Engineer: A glutamate on a helix of interleukin-5 from Notamacropus eugenii meets both CDR1 and CDR3 of a designed nanobody.

The target sequence: GIATGNPVSRLVTETLSLITAHRTLLIGNGTLRISIPDPQNHPLCIEEIFQGIETLKNQTAEENVVEKIFQNLSSLKGYITAKEKQCGGERRRVEQFLDYLEEFLRTINIEWNTEWTVES

The starting nanobody: QVQLQESGGGLVQPGGSLRLSCAASGFPFDARWMYWVRQAPEKGLEWVSTISLKSRFIYYKDSVKGRFTVSRDNAKNTLYLQMNSLKPEDAAQYYCAKPGSIFKADYDGDELALYRGQGTQVTVSS

Folding the sequences together gives this model.
């Protein structure tokens, strides 16, 4: 059936599962470089993350997977009230971009579960 | 309740070394990016270093690159800053910091608020 619980955790879990299940194909031959956000003292480099996803989408045979990741991140952005900030960053391998995205998603999930659910 | 306790500061000569520690409790330390910031007298907080959940992403302010090394031990809920080749301009109160909630709009101006401990003083003098 359809889960009716925590929508943020559902989106995070689905997105992490997509990354894990398709990781080797998303990395490809390892020649693509994507800017890895440099957040300094805040974790919200959402615009740079979307730019990285678009770069990956344009260079991968896994377009449908990347589009689903993009859609899930867009849905997650709707729950974040914190102001995003321009981050920039160095270009690195797709593997490192996916690692960054995983750490971002895990941060989102834990923060939601520890901060919001107590108030509802 | 979030608690952060910095230690390891002291007086050192230029070129010397110090190792700072930060004991953390009251939050899931292994699920948070952690930060070192510092404040010199009559100045604002200055970002020094950032370390991701599993130390895969580490960032430094340009002026400390090559001299400072951040690390974390998630099993001990402890953050570290190894400071080598210390300069007079590194003298400051050093704080470890946890960012504010991204879902509760916990800001200080345009930046997420930083929750920090009491700090530890680093003094560099000849």
């Amino acid at each position: 059936g359809i889960a009716t619980g925590n929508p943020v955790s559902r989106l995070v879990t689905e997105t992490l599962s997509l990354i894990t299940a398709h990781r080797t194909l998303l990395i490809g031959n390892g020649t693509l470089r994507i800017s890895i956000p440099d957040p300094q003292n805040h974790p919200l480099c959402i615009e740079e993350i979307f730019q990285g996803i678009e770069t990956l989408k344009n260079q991968t045979a896994e377009e449908n997977v990347v589009e689903k990741i993009f859609q899930n991140l867009s849905s997650l952005k709707g729950y974040i009230t914190a102001k995003e900030k321009q981050c920039g960053g160095e270009r690195r391998r797709v593997e490192q971009f996916l690692d960054y995205l995983e750490e971002f998603l895990r941060t989102i999930n834990i923060e939601w579960n520890t901060e919001w659910t107590v108030e509802s | 309740q979030v608690q952060l306790q910095e230690s390891g500061g002291g007086l050192v000569q230029p070129g010397g070394s110090l190792r700072l520690s930060c004991a953390a409790s009251g939050f899931p330390f292994d699920a948070r990016w952690m930060y070192w910031v510092r404040q010199a007298p009559e100045k604002g907080l200055e970002w020094v270093s950032t370390i991701s959940l599993k130390s895969r992403f580490i960032y430094y302010k340009d002026s400390v690159k090559g001299r400072f090394t951040v690390s974390r031990d998630n099993a001990k809920n402890t953050l570290y800053l190894q400071m080598n080749s210390l300069k007079p301009e590194d003298a400051a109160q050093y704080y470890c910091a946890k960012p504010g909630s991204i879902f509760k709009a916990d800001y200080d101006g345009d930046e997420l608020a930083l929750y920090r401990g009491q700090g530890t003083q680093v003094t560099v003098s000849s």

Analyst: That is target E111, with numbering sequential along each chain rather than by antibody convention. All structures and binding effects here are computed predictions, not laboratory measurements.

Engineer: What follows from W33I, Y35T, F57E and Y59I in the binder? The old aromatics cover target residues including I36, P39, Q40 and Y100.

Analyst: Predicted affinity falls sharply, and no reliable pose emerges. Losing so much ring surface probably undermines packing, though no single replacement can be blamed.

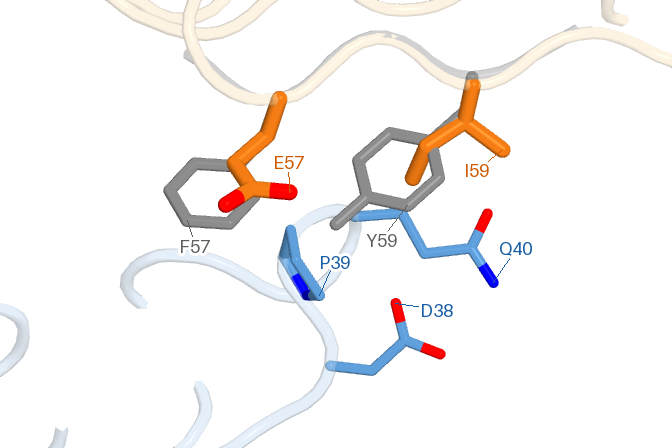
Y59I and F57E near target D38, P39 and Q40, with the old binder overlaid on the new pose, old side chains gray, new ones orange and target residues blue. Only one of the repeated predictions is pictured each time, with dashes for its possible hydrogen bonds; the text counts only contacts that most of the models share.

Engineer: And F57Y, S101K and I102L? F57 lies against target I36 and Y100, S101 hydrogen-bonds to target E111, and I102 sits among target L44, A82 and I108.

Analyst: This is a far poorer predicted binder, with uncertain placement. Lysine might seem to suit a glutamate, but the site may not accommodate these altered shapes.

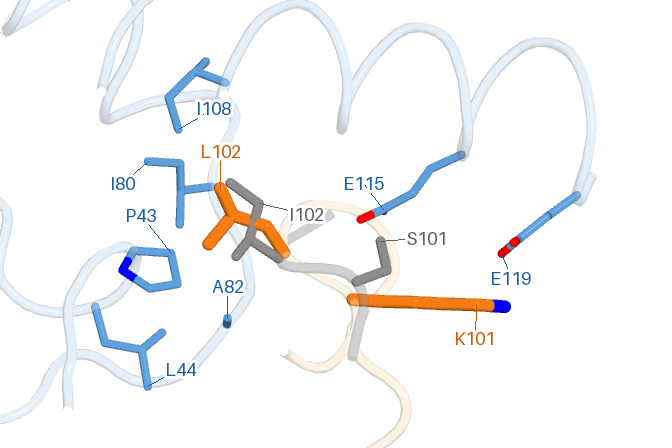
I102L and S101K with target L44, A82, I108 and E115.

Engineer: What about L53Q alone? The leucine touches target E103 and hydrogen-bonds to it through the backbone.

Analyst: Predicted affinity rises slightly, making this the current lead. Glutamine keeps that bond and adds hydrogen bonds to the target's E103 backbone and T107, so an amide seems to suit this polar patch.

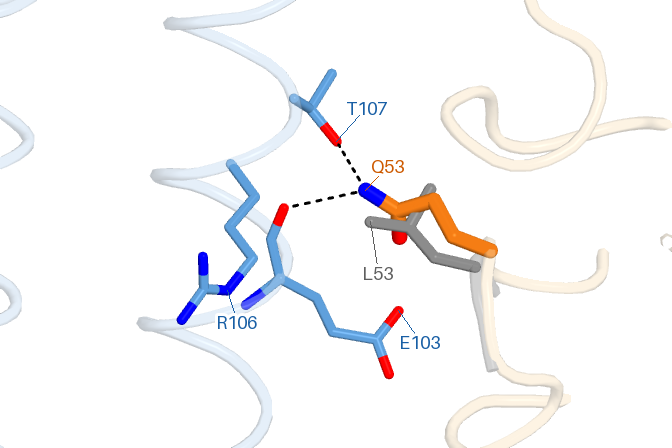
L53Q beside target E103, R106 and T107.

Engineer: Take R32Y, F103L and A105P. R32 contacts target E111 and T114, F103 nestles against target Y79, I80, I108 and W112, and A105 grazes target T81.

Analyst: The set is predicted to be neutral and is not kept. Y32 still meets target E111, L103 retains much of the hydrophobic contact, and P105 rests on target T81 and A82, suggesting an even trade.

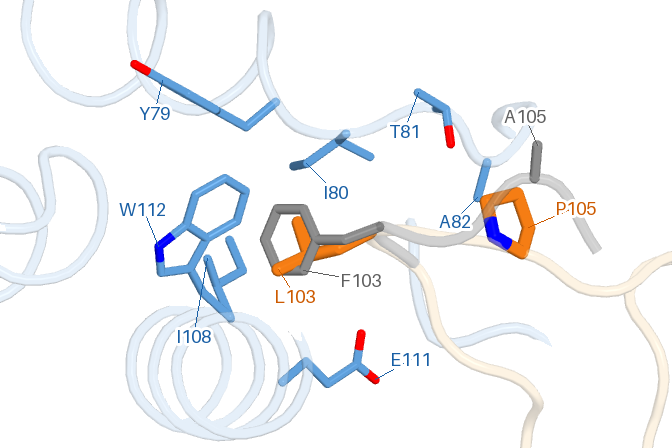
F103L and A105P with target Y79, T81, A82 and W112.

Engineer: Suppose R32Y and A105P come with L112I, where leucine touches target P43?

Analyst: Predicted affinity is about unchanged, so the current lead stays. I112 adds packing and a backbone hydrogen bond with target N41, while binder W33 loses its bond to target T107, perhaps offsetting that.

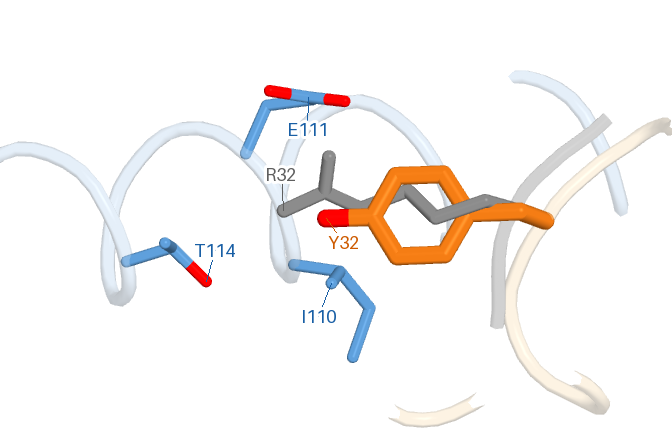
R32Y near target I110, E111 and T114.

Engineer: How do A31I, W33S, Y59I and G109Q fare? A31 touches target I110, W33 and Y59 share target P39, and G109 brushes target K83.

Analyst: They are predicted to impair binding severely, leaving no dependable pose. As in the first candidate, binder W33 and Y59 both go, which casts suspicion on losing those rings.

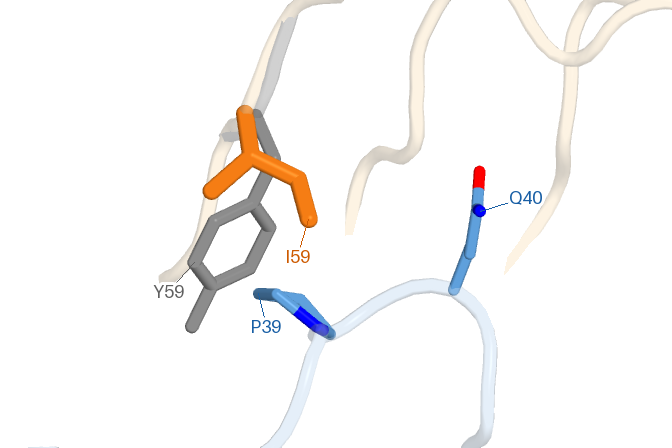
Y59I near target P39 and Q40, with the old binder overlaid on the new pose.

Engineer: What of Q53L, D106S and L112W? Q53 bonds to target E103 and T107, D106 has no steady partner, and L112 meets target P43.

Analyst: Predicted affinity falls. Position 53 keeps only its backbone bond, and the new tryptophan lies against target N41 instead of P43. Losing the amide probably contributes.

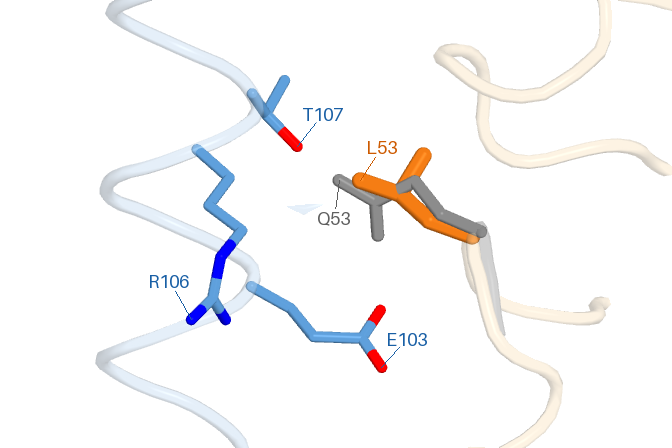
Q53L beside target E103, R106 and T107.

Engineer: Consider R32Y and F103L with E111Q. R32 and F103 both touch target E111, while the binder's own E111 has no stable contact.

Analyst: These are predicted to improve binding, and all three enter the current lead. Y32 and the L103 backbone hydrogen-bond to target E111, and Q111 skims target N41 and L44. Removing a charge may help, but the earlier neutral candidate with R32Y and F103L also carried A105P, so E111Q is not isolated.

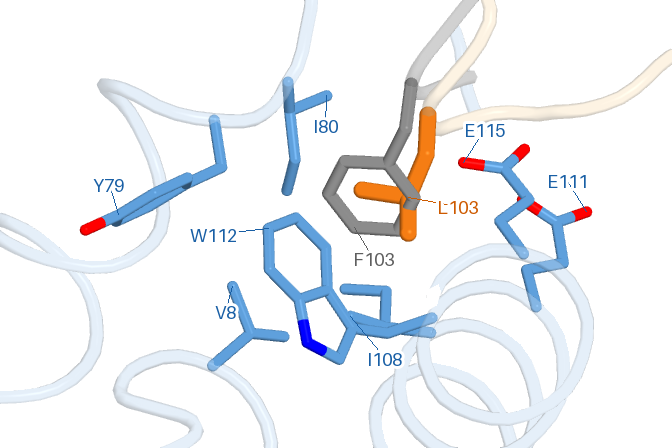
F103L among target Y79, I80, I108, E111 and W112.

Engineer: What about R56G, G100K, D106E and L112I? R56 forms salt bridges with target D99, E102 and E103, G100 grazes target E111, D106 lacks a steady partner, and L112 touches target P43 and L44.

Analyst: Predicted affinity rises, and this becomes the current lead. I112 keeps that packing and adds a backbone bond to target N41, while binder I102 and L103 gain contact with target I108. G56, K100 and E106 make little or no contact. Better CDR3 seating may outweigh the lost salt bridges, though the credit cannot be divided.

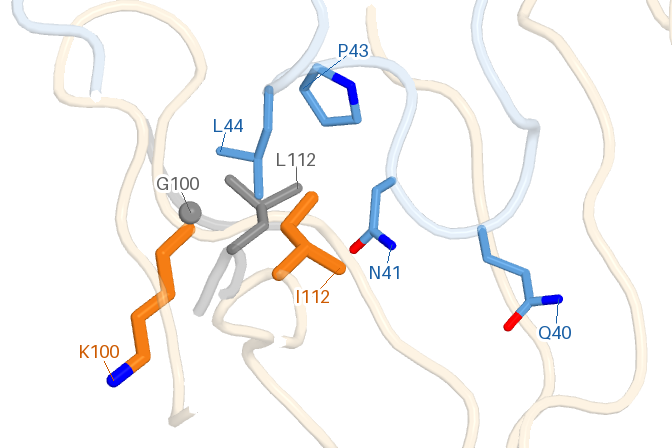
L112I and G100K with target Q40, N41, P43 and L44.

Engineer: And L103F alone? Leucine contacts target I108, E111 and W112, with backbone bonds to target T81 and E111.

Analyst: It is predicted to be neutral, so leucine stays. Phenylalanine reaches target Y79 and I80 but loses those bonds. Either hydrophobic side chain apparently serves.

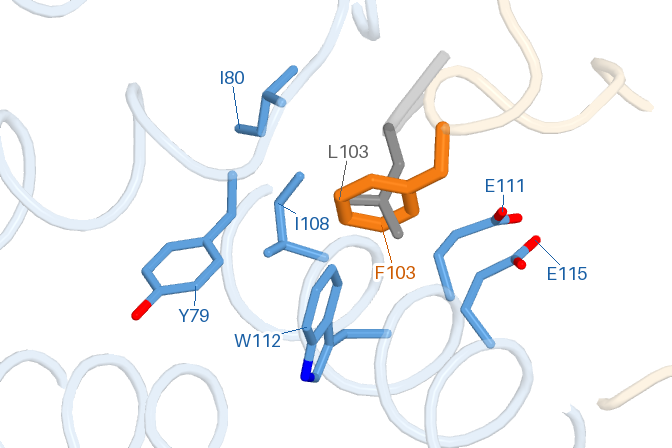
L103F among target Y79, I80, I108 and W112.

Engineer: How about W33F, Q53L, L103I and E106S? W33 now touches target H42 and Y100 and, like Q53, bonds to target E103. L103 lies against target I108 and W112, and E106 brushes target L44.

Analyst: The candidate is a poorer predicted binder. F33 touches only target P43, and L53 lacks the amide's bonds. I103 preserves leucine's contacts, so positions 33 and 53 are likelier causes.

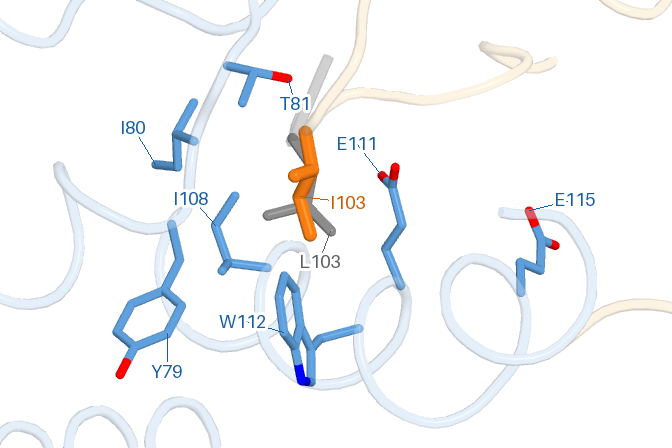
L103I with target T81, I108, E111 and W112.

Engineer: Take P28T, K54D, D108I and D110G. P28 touches target I110, D108 has no steady contact, and the K54 and D110 backbones bond to target E103 and K85, respectively.

Analyst: Together they are predicted to be deleterious. T28 and G110 keep the old contacts. D54 gains a salt bridge to target R106 but loses its backbone bond and sits near negative target E103, which may cost more.

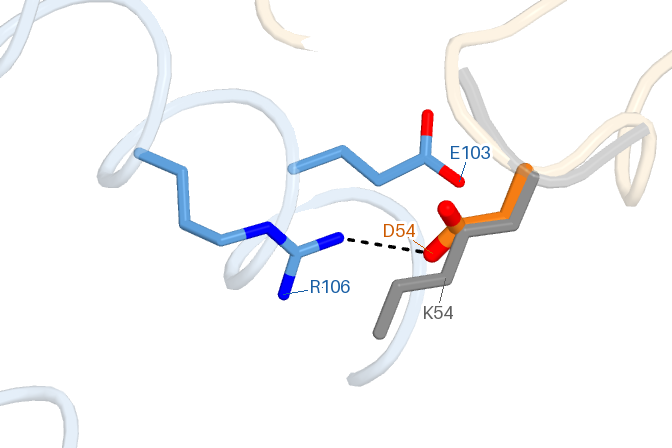
K54D beside target E103 and R106.

Engineer: What happens with W33N, I102K, A105I and D110N? W33 meets target H42 and Y100, I102 contacts target P43, F104 and I108, and the A105 and D110 backbones bond to target T81 and K85, respectively.

Analyst: Predicted affinity falls steeply, with no trustworthy pose. Removing a large ring and putting charge in a hydrophobic patch are both plausible causes.

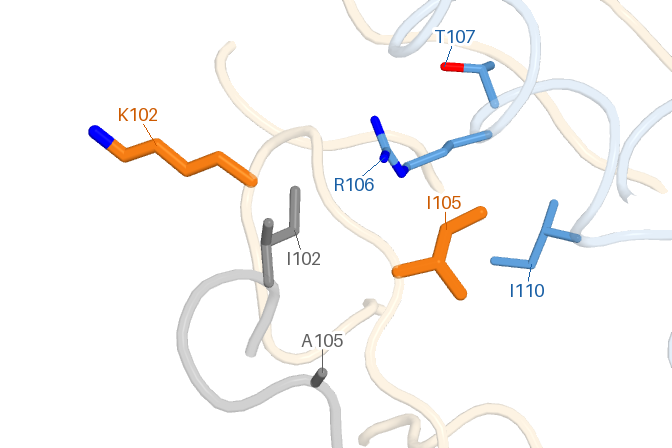
I102K and A105I with target R106, T107 and I110, the old binder overlaid on the new pose.

Engineer: And W33F, L103F and I112L? The old residues lie against target H42 and Y100, target I108 and W112, and target P43 and L44, respectively.

Analyst: This is a much poorer predicted binder. F33 still packs but cannot hydrogen-bond to target E103 as tryptophan does, and L112 loses target L44. L103F alone is neutral, pointing toward the other replacements or the combination.

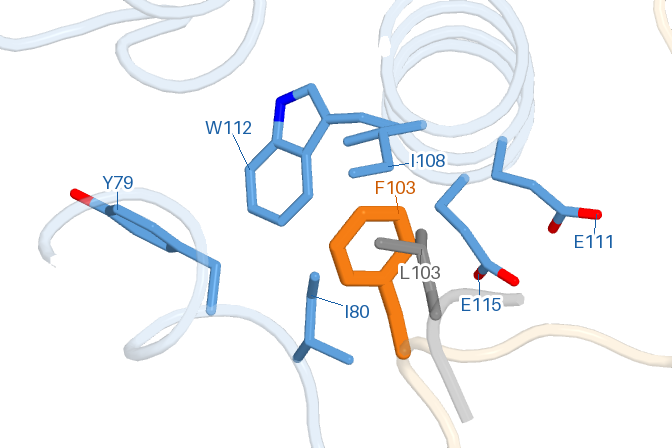
L103F near target Y79, I80, E111 and W112.

Engineer: What does P28T do alone, given that proline rests on target I110?

Analyst: Predicted affinity holds about level, and proline stays. Threonine makes the same contact, suggesting that the earlier loss involving P28T owes more to its companions.

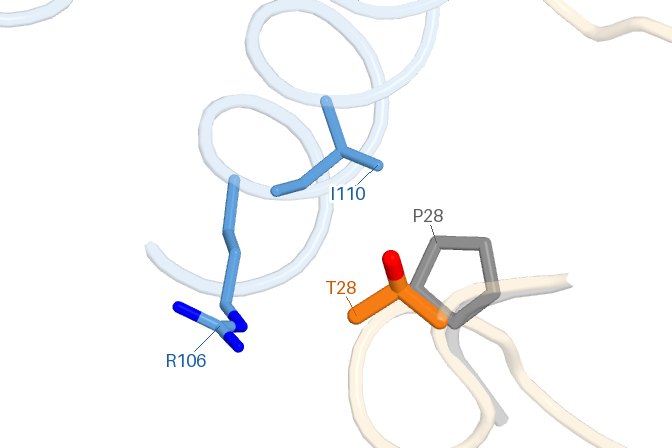
P28T near target R106 and I110.

Engineer: And W33T, replacing the ring that touches target H42 and Y100 and bonds to target E103?

Analyst: It is predicted to impair binding greatly. Threonine only grazes target H42, probably being too short to span these partners. This isolates position 33 and fits the decline of every candidate that replaces it.

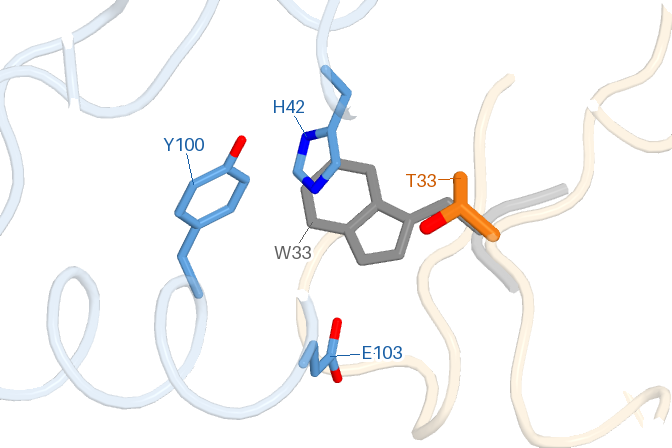
W33T with target H42, Y100 and E103.

Engineer: Which design comes out best overall?

Analyst: The current lead, a far better predicted binder than the start, with a confidently modelled interface. It carries R32Y, L53Q, R56G, G100K, F103L, D106E, E111Q and L112I.

Its sequence: QVQLQESGGGLVQPGGSLRLSCAASGFPFDAYWMYWVRQAPEKGLEWVSTISQKSGFIYYKDSVKGRFTVSRDNAKNTLYLQMNSLKPEDAAQYYCAKPKSILKAEYDGDQIALYRGQGTQVTVSS

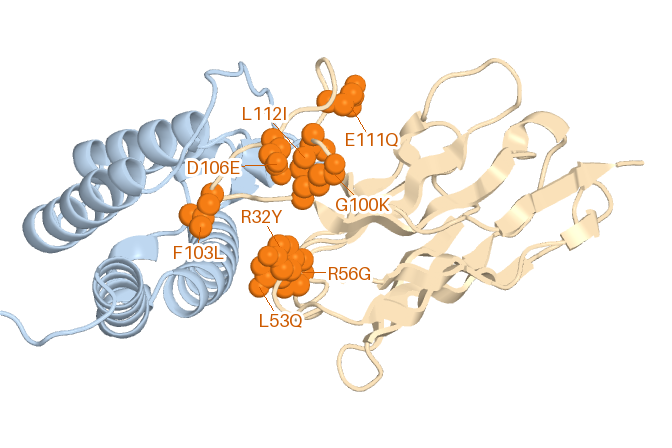
The final complex, with the target pale blue, the binder pale orange and side chains that differ from the start as orange spheres.

Engineer: What does this target want from a binder?

Analyst: The predictions most clearly favor tryptophan at binder position 33, offering a broad ring to target H42 and Y100 and a hydrogen bond to target E103. They slightly favor glutamine over leucine at 53, bridging target E103 and T107, and accept leucine or phenylalanine at 103 against target W112.

With less certainty, because the replacements come in groups, they favor aromatics at binder 35, 57 and 59, isoleucines at 102 and 112 around target P43, and hydrogen-bond donors Y32 and S101 facing target E111. The salt bridges of binder R56 appear dispensable. The predictions argue against shrinking binder W33 above all and, more tentatively, against a charge at 102 or an acid at 54.